Side-chain replacements in an antibody Fv against a plasmid stabilization system protein

The target is a plasmid stabilization system protein, or possibly one domain of it: MTNLILSSSFKRSFKALIKRKPDFKQKIESKLRLLADDPYNPILRTHKLKGKLSGAWACTVEYDCRIVFCFEQNQETLEEEINLIDIGTHDEVY

The starting Fv has heavy (HC) and light (LC) chains, each numbered sequentially: VH: QITLKESGPTLVKPTQTLTLTCSFSGFSLSTPGVGVGWIRQPPGKALEWLALITSSDHKEHTTSLKTRLTISKDTSKNQVVLTMTNMDPVDTATYYCARSYLPPGARDQAFDIWGQGTTVTVSS VL: ELVLTQPPSVSAAPGQKVTISCSGSSSDMEILDVSWYQQLPGTAPKLLIYDDDKRASGIPDRFSGSKSGTSATLGITGLQTGDEADYYCGTRDFIYFIWVFGGGTELTVL

Modelled complex:
């Protein structure tokens, strides 16, 4: 499984989202489990982002809710990690 | 009424494999948002989570014991089975099974109903 | 891996208020949900609080929970001798897909 790393921006957006949609935590957890196992699992609908978010990726939670992340390499272990950058609806993550 | 009951041997020799069964009633592991976990407590010590299995067959194990633990379910029998290999005297504890439940509208699950526990002693 | 630290013991007189803290070792605690469990002597644990601050069914409102930053708190008002027990915080760390319990707090009602 690939290690997930939480950024400060992800934590802030997550808290705000869950405050208004408490039932989304379980949906997000389900997707994070799939992402850690295989980021290219078709269920995730993983895709590269363009424009100002170039270099980042997104996967789908439900409706238009997305998780924004980057692939990064741990400098000490050289293992690939997934840095979670943001979460929210299309308008919230842009 | 929701109940869970642990069963299995109460005395195990070092190196043997422990198999514990959680038999439950009043709920089904086919229900979304439901799981069954195993938690142990050595005499006079804190609770230690061991493993969890969900209705969707996701399995989680405590990191330090992952290679020694196997968890499985039989939904038709309302049973969850924990197997722990290479038992050692430090594994002497009371072993609990508990339901993990996500109430409607809740953000996360918690262990809402516990079995009475079964005490397992590991001694030669 | 996240560690939850609780004071080993607390005490207060009947009718008083007590708080029990649960401190997380990592800022990831900020996005995790805490549950609290009571273990009366010789019995299995019982769920008191879930989702940081929601009471389980049948739990009187003198039990309350809160979380701020990396610390969660269980509050008990109107202490009764029957509240004398061990109290545990717990959380599901969905980042590592594990459950973590605190070390427990022994409450003595004097």
């Amino acid at each position: 499984m690939t290690n997930l790393i939480l950024s400060s921006s992800f934590k802030r957006s997550f808290k705000a989202l869950i405050k208004r949609k408490p039932d989304f935590k379980q949906k997000i957890e389900s997707k994070l489990r799939l992402l850690a196992d295989d980021p290219y699992n078709p269920i995730l609908r993983t895709h590269k982002l363009k424009g100002k978010l170039s270099g980042a990726w997104a996967c789908t939670v439900e409706y238009d809710c997305r998780i924004v992340f980057c692939f990064e390499q741990n400098q000490e272990t050289l293992e690939e990690e997934i840095n979670l950058i943001d979460i929210g609806t299309h308008d919230e993550v842009y | 009424q929701i109940t869970l009951k642990e069963s299995g041997p109460t005395l195990v020799k070092p190196t043997q494999t422990l198999t514990l069964t959680c038999s439950f009633s009043g709920f089904s592991l086919s229900t979304p948002g439901v799981g069954v976990g195993w938690i142990r407590q050595p005499p006079g010590k804190a609770l230690e989570w061991l493993a969890l299995i969900t209705s969707s067959d996701h399995k989680e194990h405590t990191t330090s014991l992952k290679t020694r633990l196997t968890i499985s379910k039989d939904t038709s029998k309302n049973q969850v089975v924990l197997t722990m290999t290479n038992m050692d005297p430090v594994d002497t504890a009371t072993y609990y099974c508990a339901r993990s439940y996500l109430p409607p509208g809740a953000r996360d699950q918690a262990f809402d109903i516990w079995g009475q526990g079964t005490t397992v002693t590991v001694s030669s | 891996e996240l560690v939850l630290t609780q004071p080993p013991s607390v005490s207060a007189a009947p009718g008083q208020k007590v708080t029990i803290s649960c401190s997380g070792s990592s800022s990831d605690m900020e996005i995790l949900d805490v549950s609290w469990y009571q273990q009366l002597p010789g019995t299995a644990p019982k769920l008191l609080i879930y989702d940081d601050d929601k009471r389980a069914s049948g739990i009187p409102d003198r039990f309350s929970g809160s979380k701020s930053g990396t610390s969660a708190t269980l509050g008990i008002t109107g202490l009764q001798t029957g509240d004398e027990a061990d109290y545990y915080c717990g959380t599901r760390d969905f980042i590592y897909f594990i459950w973590v319990f605190g070390g427990g707090t022994e409450l003595t009602v004097l």

All structures and binding effects here are predicted rather than measured, and may be mistaken.

Trial 1. Q: For binding to the target, is LC I31W a predicted upgrade or downgrade? A: A large downgrade. In CDR-L1, Ile31 nestles against target Leu6, Lys11, Phe14 and Lys15. With tryptophan there, the Fv cannot be placed reliably, which suggests that the double ring is too bulky for this patch. The starting design remains the parent.

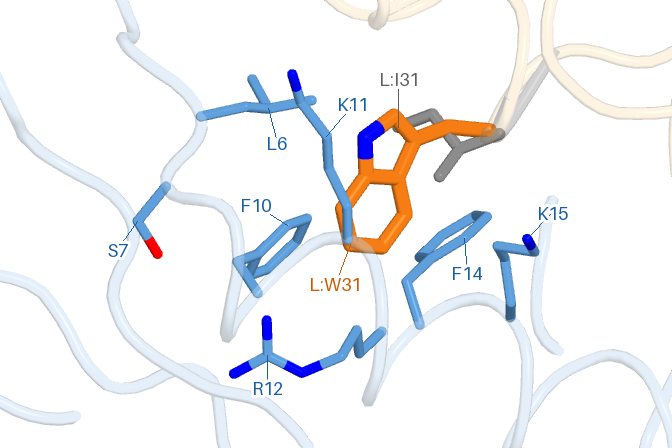
LC I31W laid onto the parent's pose, with the old side chain gray, the new one orange and target residues, including Leu6, Lys11, Phe14 and Lys15, blue. Throughout, dashed lines are the polar contacts of just the one model drawn; only those that persist from model to model count as bonds in the text.

Trial 2. Q: We need a binder at least as good as the parent. Is HC D108R expected to clear that bar? A: No, it falls short. Asp108 in CDR-H3 forms a salt bridge with target Lys25 and a hydrogen bond to target Gln26, though it lies near the target's acidic Glu29. The arginine variant has no dependable pose and is dropped. Putting a positive charge beside that lysine probably costs more than relieving the acid pair gains.

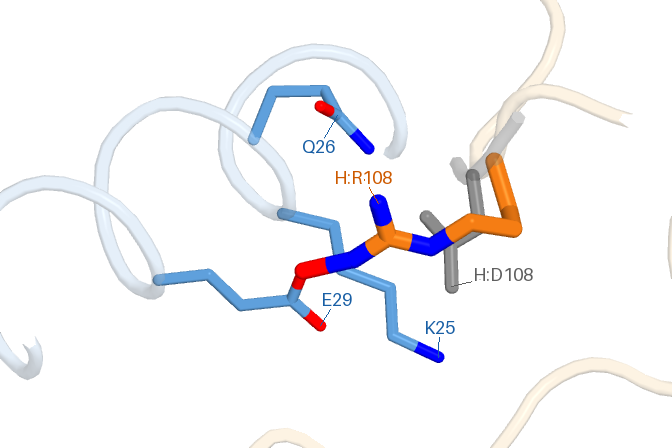
HC D108R with target Lys25, Gln26 and Glu29.

Trial 3. Q: Does HC E60D raise, lower or preserve predicted binding? A: It raises it. Glu60 in CDR-H2 pairs with target Arg33 but also approaches target Glu29. Aspartate, one carbon shorter, keeps the salt bridge while avoiding the like charge, a plausible source of the gain. Elsewhere, LC Asp28 picks up contact with target Leu6. This variant becomes the parent.

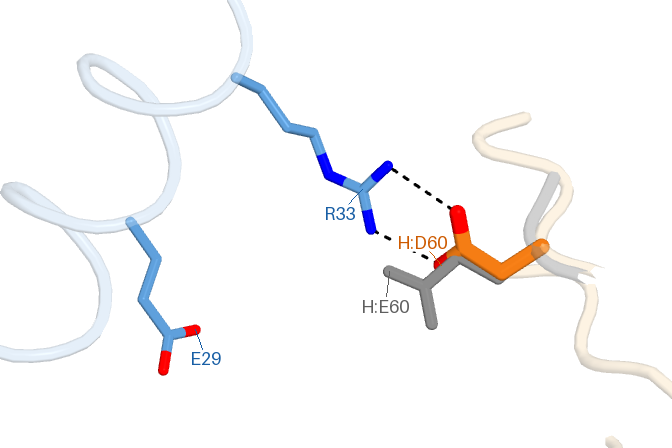
HC E60D with target Glu29 and Arg33.

Trial 4. Q: Would LC D28N bind the target better or worse than the parent? A: Better, by prediction. Asp28 in CDR-L1 rests against target Leu6 and forms a salt bridge with target Lys11, whereas the neutral asparagine only grazes both. These contacts do not explain the improvement. The replacement is carried forward.

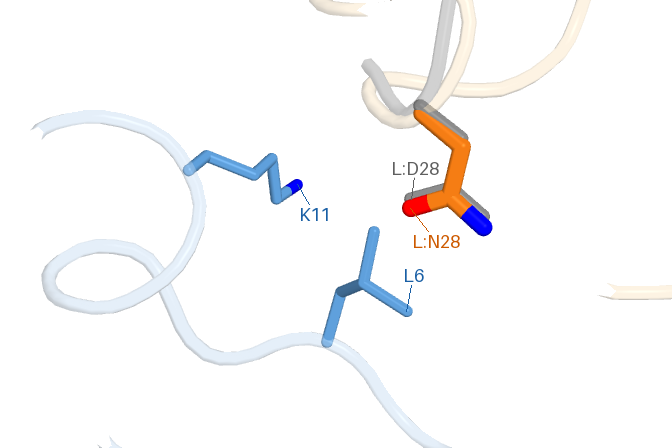
LC D28N with target Leu6 and Lys11.

Trial 5. Q: Is HC D60E/Y101L with LC I31V an upgrade or a downgrade? A: A large predicted downgrade. The set undoes the favorable shortening at HC 60, changes a CDR-H3 tyrosine that has no lasting target contact, and trims LC Ile31. No trustworthy pose emerges, and the loss cannot be assigned to any one replacement. The parent stays.

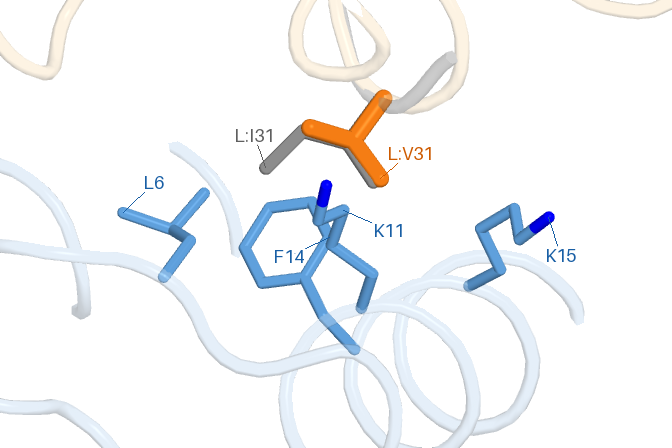
LC I31V laid onto the parent's pose, with target Leu6, Lys11, Phe14 and Lys15.

Trial 6. Q: Does HC R107E with LC L32E/I95V at least match the parent's predicted binding? A: No, it falls far short. HC Arg107 lies against target Ile18 and Pro22, and its backbone hydrogen-bonds to target Gln26. LC Leu32 brushes target Lys25, while LC Ile95 meets target Leu4 and Leu6. Adding two acids and shrinking a hydrophobic side chain could each hurt, but the variant's placement is too uncertain to say how. None is kept.

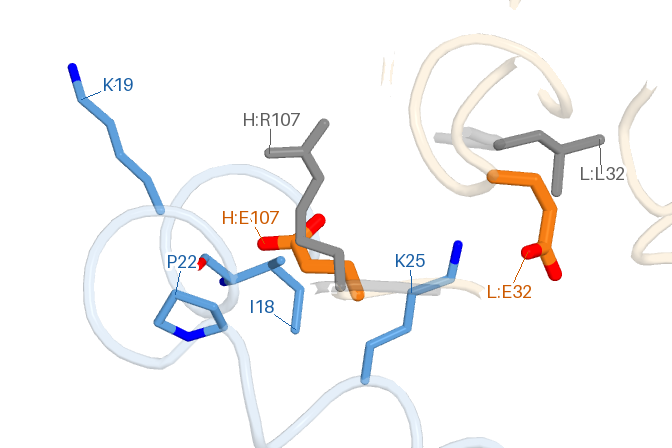
HC R107E and LC L32E laid onto the parent's pose, with target Ile18, Lys19, Pro22 and Lys25.

Trial 7. Q: Does LC R92K raise, lower or preserve computed binding? A: It raises it. Arg92 in CDR-L3 forms a salt bridge with target Glu29 but sits close to target Arg33. Lysine holds the bridge without that close approach, perhaps easing repulsion. New contacts elsewhere may also help: HC Gln109 hydrogen-bonds to target Gln26, and LC Asn28 settles against target Leu6. This is the new parent.

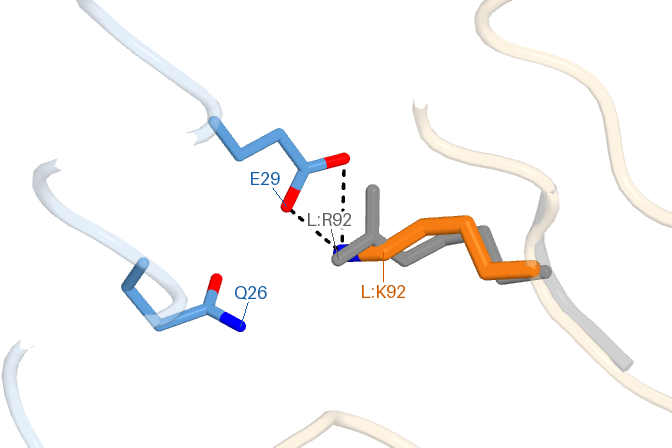
LC R92K with target Gln26 and Glu29.

Trial 8. Q: Would HC Q109Y be expected to bind better or worse than the parent? A: Neither; about the same. This CDR-H3 position trades a hydrogen bond to target Gln26 for packing against the same residue, while LC Phe97 loses touch with target Leu32. The changes seem to balance, and the parent stands.

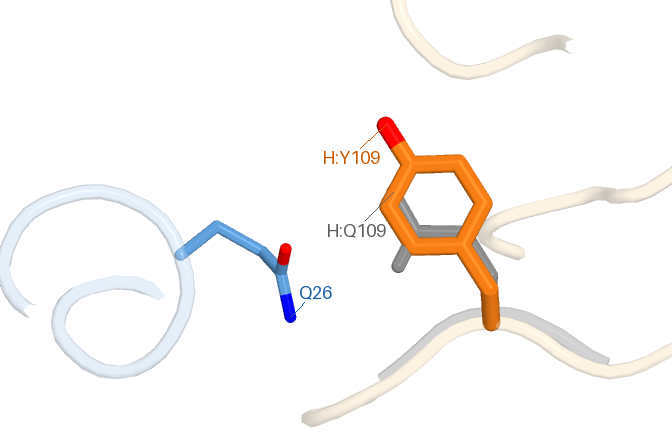
HC Q109Y with target Gln26.

Trial 9. Q: Is HC H58Y/G105R/R107E a modelled upgrade or downgrade? A: A steep downgrade. In the parent, HC His58 leans on target Arg33, HC Gly105 just reaches target Pro22, and HC Arg107 covers target Ile18 and Pro22. The variant finds no convincing pose and is set aside. Suspicion falls on R107E, now shared by two large losses, though neither isolates it.

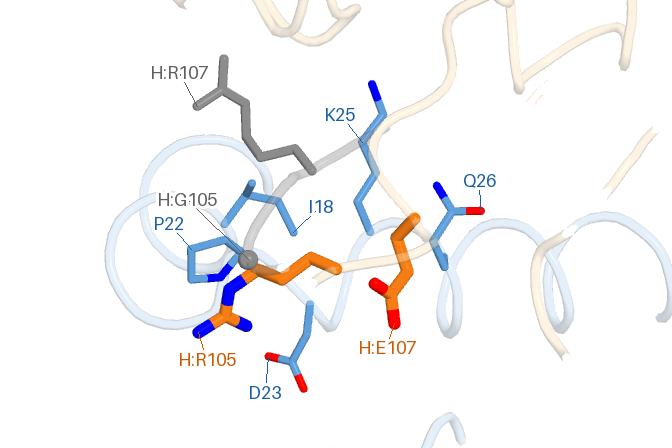
HC G105R/R107E laid onto the parent's pose, with target Ile18, Pro22, Asp23, Lys25 and Gln26.

Trial 10. Q: Does HC K59T/Q109E with LC F97R clear the bar set by the parent? A: No, its predicted binding falls short. LC Arg97 gains a salt bridge to target Asp37 and a hydrogen bond to the backbone of target Arg33, but brings like charge near that arginine and gives up phenylalanine's contact with target Leu32. HC Glu109 loses the hydrogen bond to target Gln26 and sits near target Glu29, while HC Thr59 hardly engages. LC packing on target Leu4 and Leu6 also thins. Together, repulsion and lost packing probably outweigh the new bonds. The parent is retained.

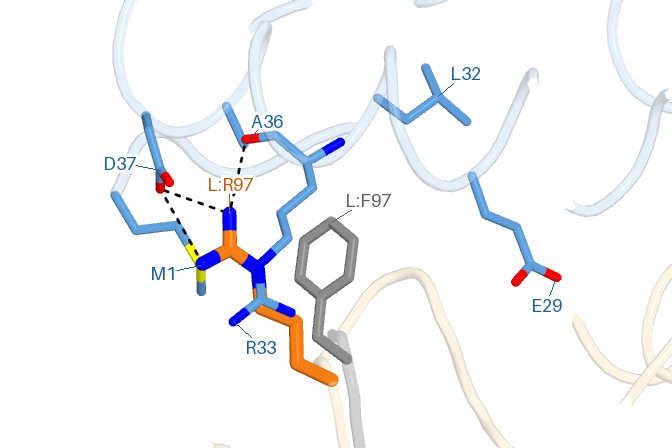
LC F97R with target Met1, Glu29, Leu32, Arg33, Ala36 and Asp37.

Trial 11. Q: Does HC R107D with LC L32G/F94Y raise, lower or preserve predicted binding? A: It lowers it sharply. LC Phe94 sits among target Phe14, Lys25, Glu29 and Leu32, where an added hydroxyl may fit poorly. Glycine may loosen CDR-L1, and HC 107 again turns acidic. Without a reliable pose or separate tests, each remains only a possible cause. The parent is unchanged.

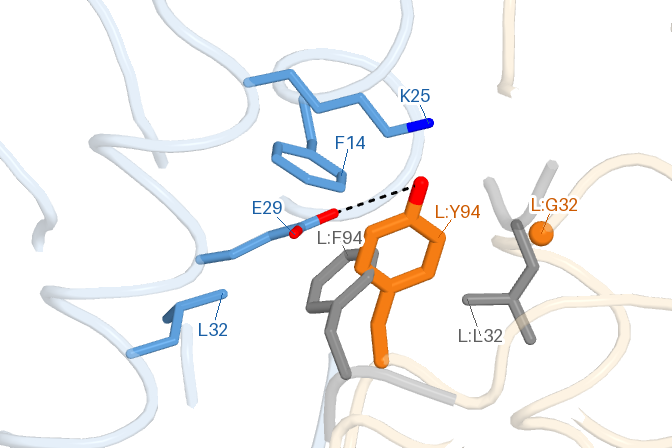
LC L32G/F94Y with target Phe14, Lys25, Glu29 and Leu32.

Trial 12. Q: Would HC Q109Y with LC I31V/Y96K bind better or worse than the parent? A: Better, as modelled. HC Tyr109 lies against target Gln26. LC Val31 keeps target Lys11, Phe14 and Lys15 but no longer reaches target Leu6. LC Lys96 skims target Asn3, where tyrosine has no steady contact, and LC Lys92 comes near target Arg33. These contacts offer no clear reason for the gain. Q109Y alone is neutral and I31V also appears in a losing set, so the credit goes to the combination, which becomes the parent.

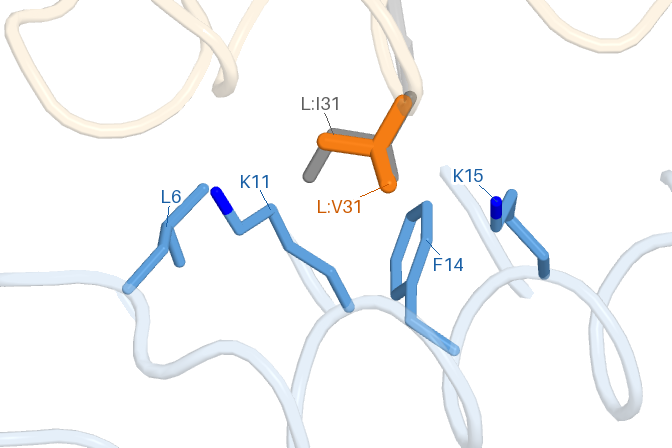
LC I31V with target Leu6, Lys11, Phe14 and Lys15.

Trial 13. Q: For predicted binding, is LC V31A an upgrade or a downgrade? A: A downgrade. Alanine still touches target Phe14 but loses target Lys11 and Lys15, and the salt bridge from LC Glu30 to target Lys15 disappears. A lone methyl group appears too small to fill this patch, so valine stays.

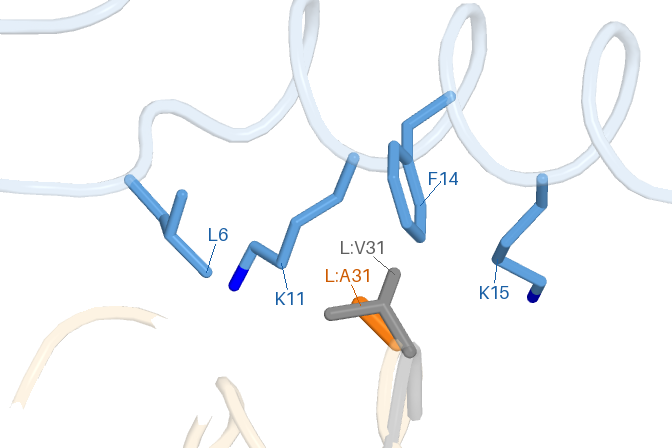
LC V31A with target Leu6, Lys11, Phe14 and Lys15.

Trial 14. Q: Is HC Y109W expected to bind at least as well as the parent? A: Yes, it matches it. Tryptophan keeps the packing against target Gln26 and adds a hydrogen bond to it. That bond brings no evident benefit, perhaps because it merely replaces one with water. Tyrosine is kept.

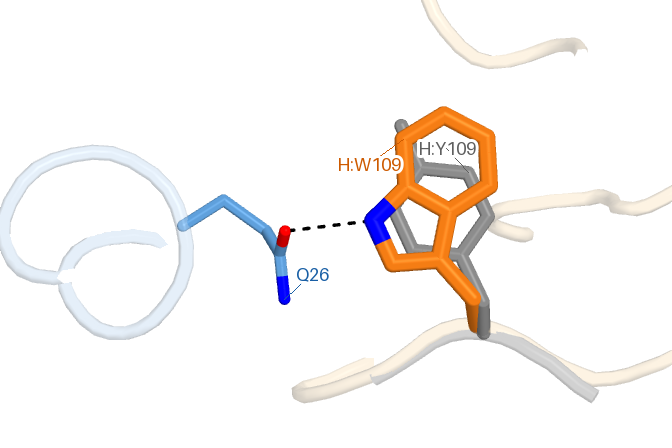
HC Y109W with target Gln26.

Trial 15. Q: Does LC S27Y raise, lower or preserve modelled binding? A: It preserves it. Ser27 in CDR-L1 hydrogen-bonds to target Lys11, which tyrosine only brushes, and LC Glu30 loses its bridge to target Lys15. Both polar links seem dispensable, hinting that lost packing matters more in the V31A result. The parent keeps serine.

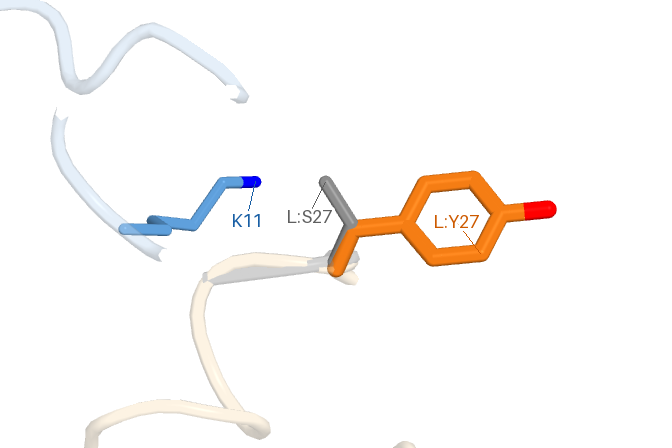
LC S27Y with target Lys11.

Trial 16. Q: Would HC Y109H bind better or worse than the parent? A: Neither; the prediction is about the same. Like tryptophan, histidine both rests against target Gln26 and hydrogen-bonds to it. Ring size appears to matter little here, and the parent stands.

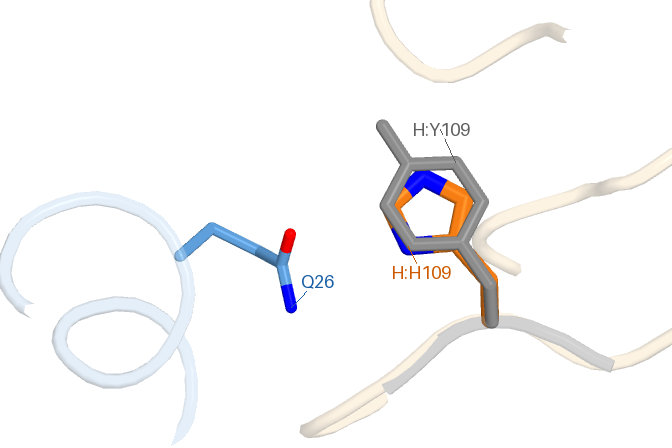
HC Y109H with target Gln26.

The best design overall comes from trial 12 and carries HC E60D/Q109Y and LC D28N/I31V/R92K/Y96K. Its interface is modelled with confidence, and it is predicted to bind far better than the starting Fv.

Its sequence is: VH: QITLKESGPTLVKPTQTLTLTCSFSGFSLSTPGVGVGWIRQPPGKALEWLALITSSDHKDHTTSLKTRLTISKDTSKNQVVLTMTNMDPVDTATYYCARSYLPPGARDYAFDIWGQGTTVTVSS VL: ELVLTQPPSVSAAPGQKVTISCSGSSSNMEVLDVSWYQQLPGTAPKLLIYDDDKRASGIPDRFSGSKSGTSATLGITGLQTGDEADYYCGTKDFIKFIWVFGGGTELTVL

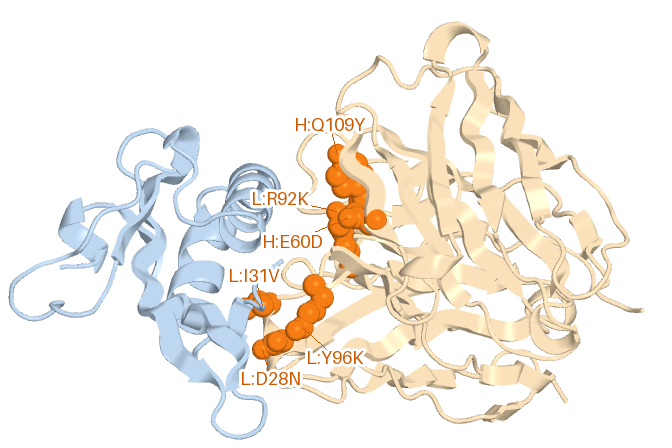
The whole final complex, with the target pale blue, the binder pale orange and side chains that differ from the start as orange spheres.

What does this target want from a binder? The predictions favor hydrophobic packing from the light chain. LC 31 suits a medium, branched side chain against target Lys11, Phe14 and Lys15, with alanine apparently too small and tryptophan too large. LC Phe94, Ile95 and Phe97 extend that packing, although each is replaced only alongside other residues.

They also favor closely matched charges: aspartate at HC 108 for target Lys25, aspartate over glutamate at HC 60 for target Arg33, and lysine over arginine at LC 92 for target Glu29. Not every salt bridge pays, since LC 28 does better as asparagine. HC 109 accepts glutamine or several aromatic rings, and LC 27 tolerates tyrosine.

The predictions argue against reversing the charge at HC 108 or moving LC 31 far from medium size. More tentatively, since the evidence comes from combined replacements, they argue against an acid in place of HC Arg107 and against adding like charges beside target Glu29 and Arg33.